# Swaps in an antibody Fv designed against isochorismatase

The target was isochorismatase: MALTLDQLRADVADILGEDPEEIPVDENLVDYGLDSVRLMSLAAAWRRDHGIEVAFADLAEKPALEAWAPLLGVTG

The starting Fv, with its heavy chain (HC) and light chain (LC) each numbered sequentially: VH: QVQLVQSGAEVKKPGSSVKVSCKASGYTFTDYVIHWVRQAPGQGLEWIGVIHTESGETAYNQKFKGRATITADKSTSTAYMELSSLRSEDTAVYYCARSMRTPKSLEGGMDVWGQGTLVTVSS VL: QIQLTQSPSSLSASVGDRVTITCSASSSIGSLYWYQQKPGKAPKAWIYKATNLFSGVPSRFSGSGSGTDYTLTISSLQPEDFATYYCQQSSLFDNTFGGGTKVEIK

A model of the two together, with the target as the first chain:
């Protein structure tokens, strides 16, 4: 099950308690409330629901949707 | 009744290790992460680390990386924190605290704390 | 490594006084929390996401701030408010606490 850009944005919006429209593509998500616990939860959900294996450290290096998309295999 | 119950006080010698337990009850253990926080006598709160109880992943305060090991046993709803190579400055009350794994709600943060475990390190 | 600097470290005030406590972060943080702790007790969650009161917290408490500068205000200090208050930040790197502010009765 491939992860789409819309699904990526929705998952992030859900964990942050925001509307998907409020989640920027190119900004640091820490400024929107992202923390280690939330990111661990996202990674666990993506592993469970999409079979995606990605290290927490790689996601934490550049916490923005545009940086995550290639790491997560997002195509849309 | 949501609660976190910690193991009893310990007296340790420098160079040894301590393992403190934190048993959760009254809620679904894997819905919350478990933080460990310590407080030396007369001092402030110091975050040690956190465990994501569903995945087993951990994150640590860099100060404790290499000495602290946090684990969880889902079958007993119990978290553990082990601190090795103890020094006198590790004398403190050690707390476990939960926070919501997915805190979309009003009340993120460390909402339920254990009673604390005094660890005394003396020669 | 985000450092939180609380000011003042302690203060002495009278019942009815307006009290303001500050928490300054060394860099931008994701979320800021406040905790109240009384001697011999575990901390209690007090304010989440800088401005929101946890259930049961009296309305005389308020929080404000964003970015690196945050405040906790008690509009009219009551006897039960004498405690130590800690700020705490959450971020990708750590979950650090400020040094605490002890509020004592004059």
């Amino acid at each position: 099950m491939a992860l789409t850009l819309d699904q990526l944005r929705a998952d992030v919006a859900d964990i942050l308690g925001e509307d998907p429209e409020e989640i920027p593509v190119d900004e640091n998500l820490v400024d929107y409330g992202l923390d280690s616990v939330r990111l661990m939860s996202l990674a666990a959900a993506w592993r469970r629901d999409h079979g995606i294996e990605v290290a927490f450290a790689d996601l934490a290096e550049k916490p923005a949707l545009e940086a995550w998309a290639p790491l997560l295999g997002v195509t849309g | 009744q949501v609660q976190l119950v910690q193991s009893g006080a310990e007296v340790k010698k420098p160079g040894s290790s301590v393992k403190v337990s934190c048993k959760a009850s009254g809620y679904t253990f894997t819905d919350y992460v478990i933080h460990w926080v310590r407080q030396a006598p007369g001092q402030g709160l110091e975050w040690i680390g956190v465990i994501h109880t569903e995945s087993g992943e951990t994150a640590y305060n860099q100060k404790f990386k290499g000495r602290a090991t946090i684990t969880a046993d889902k079958s007993t709803s119990t978290a553990y924190m082990e601190l090795s190579s103890l020094r006198s400055e590790d004398t403190a009350v050690y707390y476990c605290a939960r926070s919501m794994r997915t805190p979309k709600s009003l009340e993120g943060g460390m909402d339920v704390w254990g009673q604390g475990t005094l660890v005394t390190v003396s020669s | 490594q985000i450092q939180l600097t609380q000011s003042p470290s302690s203060l002495s005030a009278s019942v009815g006084d307006r009290v303001t406590i500050t928490c300054s972060a060394s860099s931008s943080i994701g979320s800021l929390y406040w905790y109240q702790q009384k001697p011999g007790k575990a901390p209690k969650a007090w304010i989440y996401k800088a401005t929101n009161l946890f259930s049961g917290v009296p309305s005389r408490f308020s929080g404000s701030g964003s970015g690196t500068d945050y405040t906790l205000t008690i509009s009219s200090l009551q006897p039960e408010d004498f405690a130590t208050y800690y700020c705490q930040q959450s971020s990708l790197f750590d979950n650090t606490f400020g040094g605490g502010t002890k509020v004592e009765i004059k």

All structures were computer models, and effects on binding were predicted by scoring them, not measured.

## S to G at LC position 90

The first mutant swapped S to G at LC position 90, in CDR-L3, and ranked lower than the starting design. The serine had rested against target D35 and hydrogen-bonded to it. Glycine has no side chain to offer, a plausible cause, although the mutant's pose was uncertain.

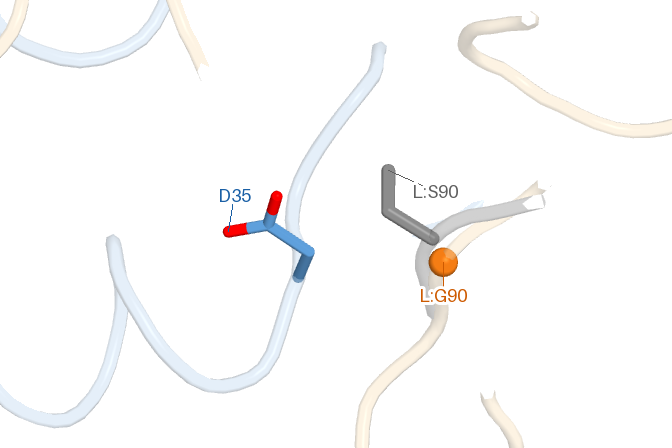
S (gray) to G (orange) at LC position 90, with target D35 in blue. Each close-up shows one of several predicted models, with close polar atoms joined by dashes; the description keeps to bonds found in a majority of the models.

## M to D at HC position 100

With M to D at HC position 100, in CDR-H3, predicted affinity held about level. The methionine had only grazed target V37, and the aspartate made no steady contact, so little seemed to depend on this side chain. The swap was not kept.

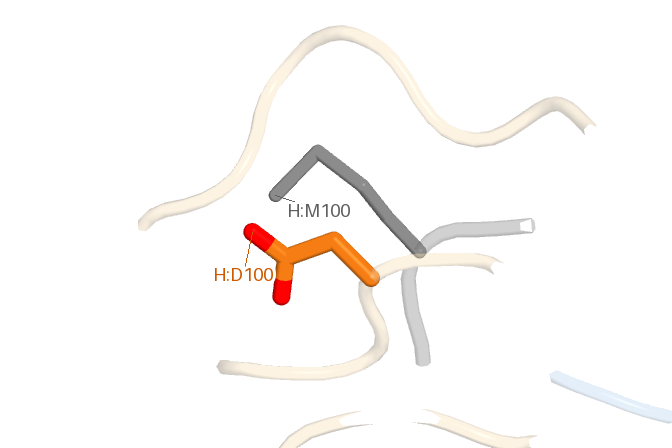
M to D at HC position 100, with no target residue close enough to show.

## H to S at HC position 52

Swapping H to S at HC position 52, in CDR-H2, left the ranking about the same. The histidine had packed against target M40 and S41, hydrogen-bonding to the latter, whereas serine just brushed M40. Gains elsewhere may have compensated: HC E57 formed a salt bridge with target R47, and HC A59 met target F56. The histidine stayed.

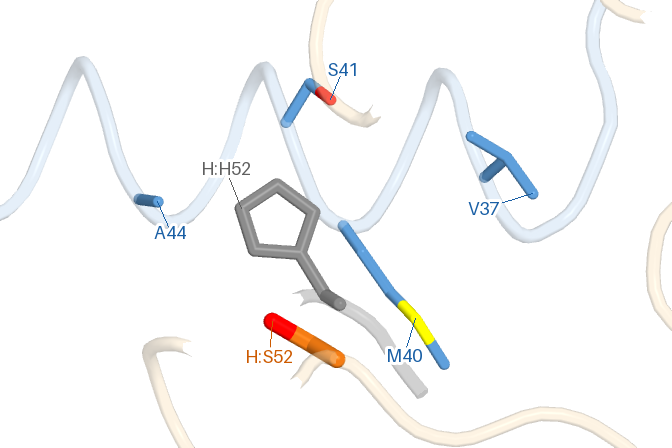
H to S at HC position 52, beside target V37, M40, S41 and A44.

## E to R at HC position 57

The mutant with E to R at HC position 57, in CDR-H2, scored far below the starting design. The glutamate had lain against target M40, and the mutant could not be placed reliably. Repulsion between the new arginine and nearby target R47 was one possible reason.

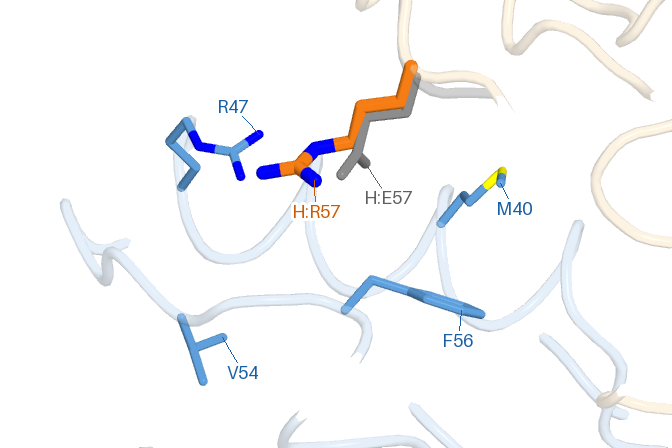
E to R at HC position 57, overlaid on the earlier pose, with target M40, R47, V54 and F56.

## S to Y at LC position 91

S to Y at LC position 91, in CDR-L3, was predicted to destabilize the complex severely. The serine's backbone had hydrogen-bonded to the backbone of target S36. No dependable pose emerged for the mutant, but so close an approach probably left little room for a ring.

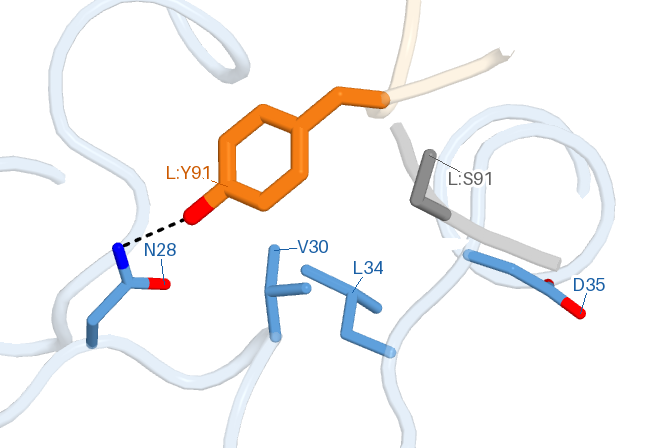
S to Y at LC position 91, near target N28, V30, L34 and D35.

## L to Y at LC position 92

After L to Y at LC position 92, also in CDR-L3, predicted affinity fell. The leucine had nestled among target V30, L34, D35, L39, A60 and P63, a mostly nonpolar pocket. Tyrosine may have been too large or too polar for it, though its contacts remained unresolved.

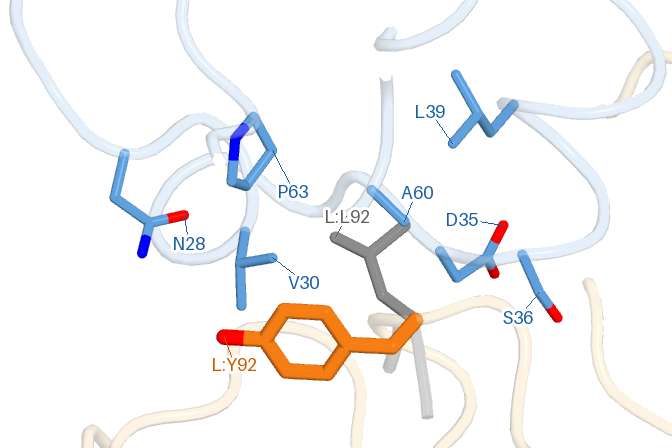
L to Y at LC position 92, with target residues including V30, L39, A60 and P63.

## L to H at LC position 92

L to H at LC position 92 was expected to give a weaker binder than the starting design. Again the model settled on no clear pose. Histidine is smaller than tyrosine, which suggested that the pocket cared about leucine's shape and greasiness as well as size.

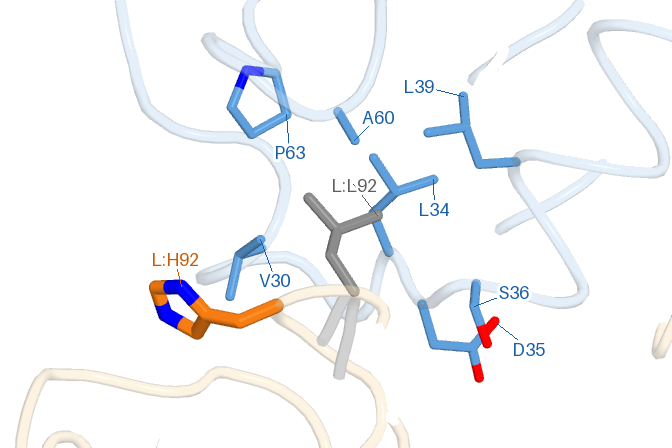
L to H at LC position 92, with target residues including V30, L34, L39 and P63.

## E to K at HC position 54

The swap of E to K at HC position 54, in CDR-H2, ranked lower. The glutamate had formed a salt bridge with target R48. Lysine presumably turned that attraction into repulsion, but the mutant's geometry was too uncertain to confirm it.

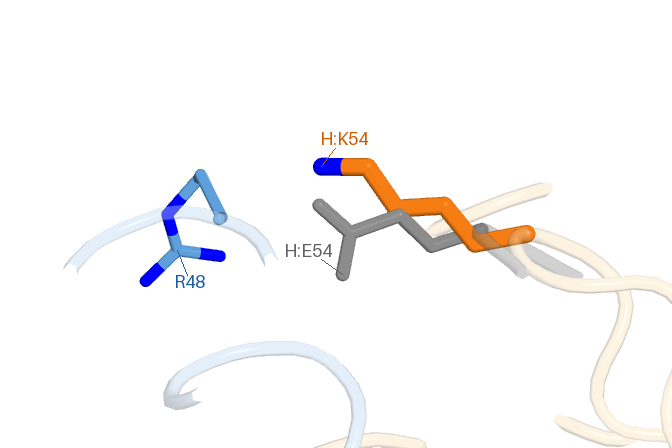
E to K at HC position 54, with target R48.

## V to Y at HC position 33

With V to Y at HC position 33, in CDR-H1, predicted affinity fell steeply. The valine had packed against target V37, one small nonpolar side chain on another. The mutant had no trustworthy pose, perhaps because tyrosine crowded that contact. The starting design remained the best design so far.

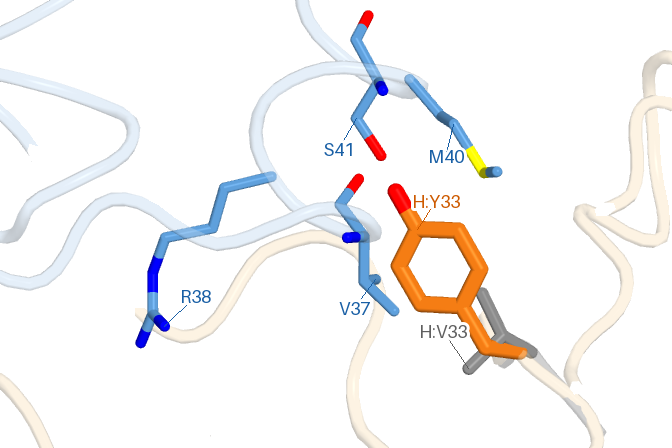
V to Y at HC position 33, overlaid on the earlier pose, with target V37, R38, M40 and S41.

## S to D at HC position 99

S to D at HC position 99, in CDR-H3, scored above the starting design and was carried forward. The serine had made no lasting contact, and the aspartate only skimmed target V37. Elsewhere, HC E57 gained a salt bridge with target R47, while HC H52 let go of target S41. These contacts did not clearly explain the gain.

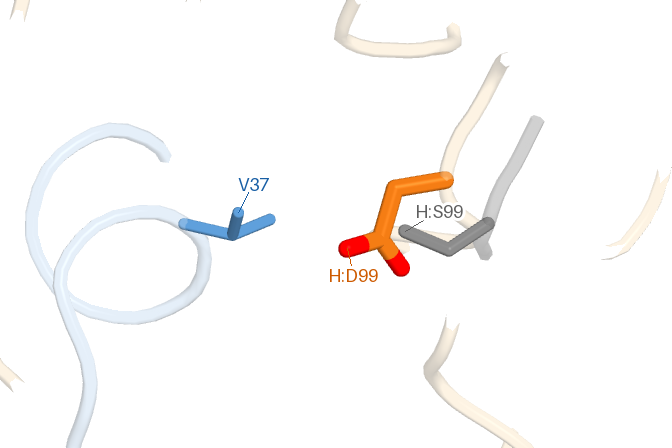
S to D at HC position 99, with target V37.

## S to D at LC position 31

On adding S to D at LC position 31, in CDR-L1, predicted affinity rose, making this mutant the best design so far. The serine had lightly touched target G33 and R38. The aspartate formed a salt bridge with R38, which apparently outweighed its closeness to negatively charged target D35. Meanwhile HC R101 gained a salt bridge with target D35 and packing against V37, though it also came near the positive charge of R38.

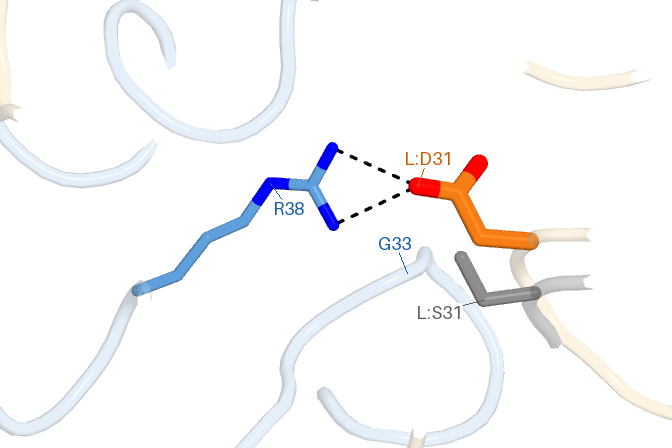
S to D at LC position 31, with target G33 and R38.

## R to I at HC position 101

R to I at HC position 101, in CDR-H3, ranked about level with the best design so far and was not kept. Isoleucine preserved the packing on target V37 and R38 and removed the like-charge pairing, but lost the salt bridge to target D35 and a backbone hydrogen bond to S41. Among other shifts, HC L106 gained packing on target I15 and a backbone hydrogen bond to R38. Gains and losses seemed to cancel.

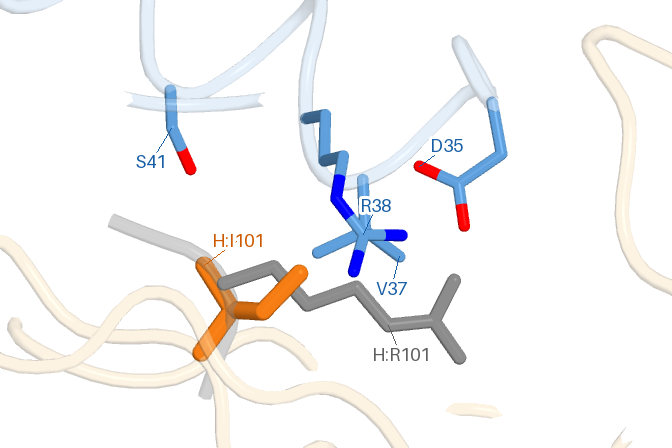
R to I at HC position 101, with target D35, V37, R38 and S41.

## R to F at HC position 101

R to F at HC position 101 was predicted to stabilize the complex, and it joined the two aspartates in the best design so far. Phenylalanine gave up arginine's polar contacts but covered target I15 as well as V37 and R38. HC L106 engaged target I15 and R38, LC D31 no longer sat close to target D35, and HC E54 lost its bridge to target R48. The first two shifts had also come with isoleucine, so the ring's reach to I15 was the likelier advantage.

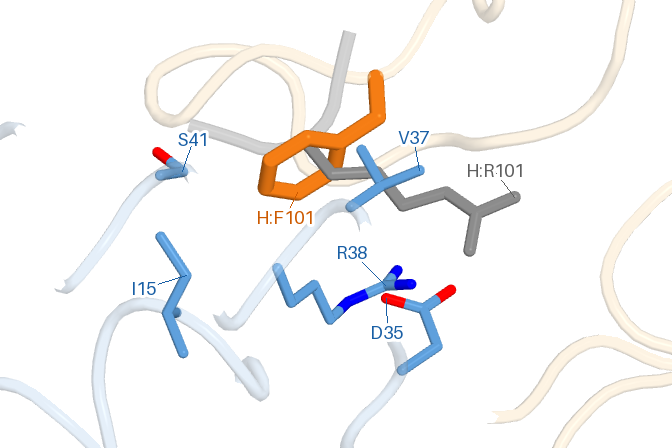
R to F at HC position 101, with target I15, D35, V37, R38 and S41.

## D to F at HC position 99

The mutant with D to F at HC position 99 ranked far lower than the best design so far. The aspartate had by now packed against target V37, and phenylalanine did too. However, HC A59 lost target F56, HC L106 lost target I15 and R38, and LC D31 again approached target D35. The bulky ring may have nudged the surrounding loops out of position.

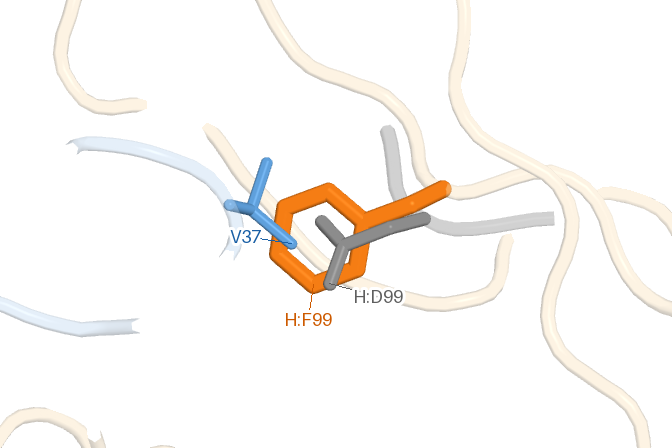
D to F at HC position 99, with target V37.

## F to V at HC position 101

F to V at HC position 101 was expected to make a weaker binder. Valine still met target V37 and R38 but fell short of I15. HC P103 also lost target I15, while HC L106 picked up target G17. This supported the idea that covering I15 mattered, and the phenylalanine stayed.

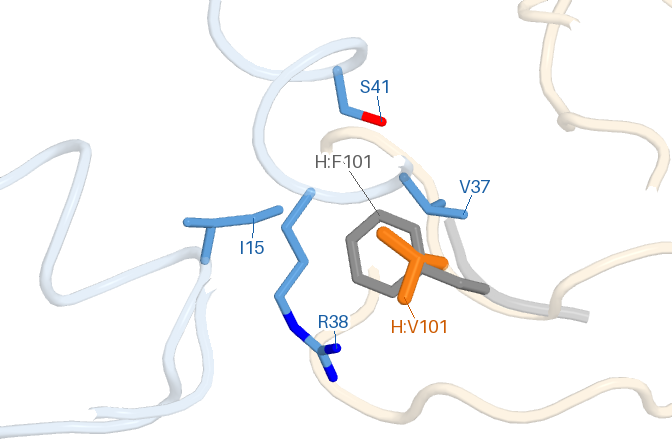
F to V at HC position 101, with target I15, V37, R38 and S41.

## K to I at LC position 49

K to I at LC position 49, in CDR-L2, left predicted affinity essentially unchanged. The lysine had sat near the like charge of target R38, and isoleucine made no consistent contact. Any repulsion was probably mild, and the lysine was retained.

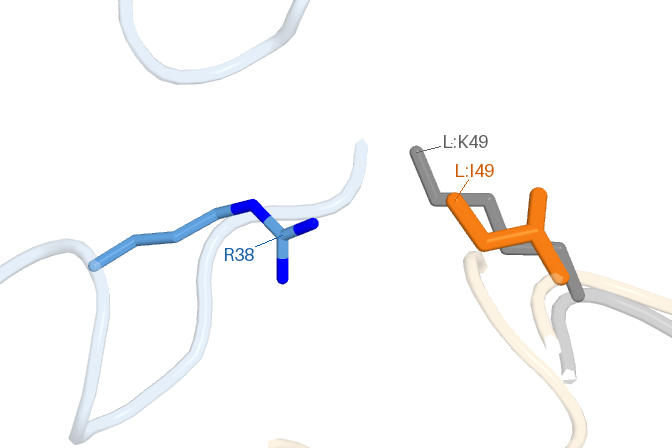
K to I at LC position 49, with target R38.

## The swaps taken together

The best design overall carried S to D at HC position 99, S to D at LC position 31 and R to F at HC position 101. It ranked far higher than the start, with a confidently modelled interface.

Its sequence was: VH: QVQLVQSGAEVKKPGSSVKVSCKASGYTFTDYVIHWVRQAPGQGLEWIGVIHTESGETAYNQKFKGRATITADKSTSTAYMELSSLRSEDTAVYYCARDMFTPKSLEGGMDVWGQGTLVTVSS VL: QIQLTQSPSSLSASVGDRVTITCSASSSIGDLYWYQQKPGKAPKAWIYKATNLFSGVPSRFSGSGSGTDYTLTISSLQPEDFATYYCQQSSLFDNTFGGGTKVEIK

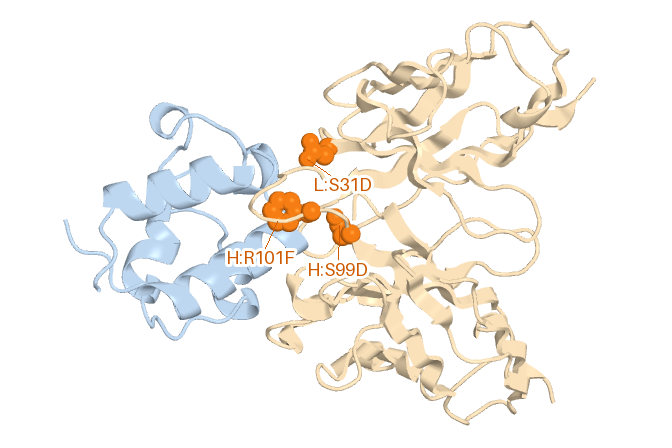
The final complex, with the target pale blue, the binder pale orange and the side chains that differ from the start as orange spheres.

The predictions favored nonpolar side chains sized to their sites: LC L92 in the pocket around target V30 and L39, compact HC V33 against target V37, and aromatic HC F101 across target I15, V37 and R38. HC P103 and L106 also covered target I15, while HC A59 and LC F93 met target F56.

Around that core, they favored small LC S90 and S91, hydrogen-bonded to target D35 and S36, and an acid at HC 57 facing target R47. Acids were also preferred at HC 54, HC 99 and LC 31, although none held a steady salt bridge to the target in the final model. The swaps to avoid, by these predictions, were positive charges at HC 54 or 57, glycine at LC 90, polar rings at LC 92, valine in place of HC F101, and bulky rings at HC 33, HC 99 or LC 91.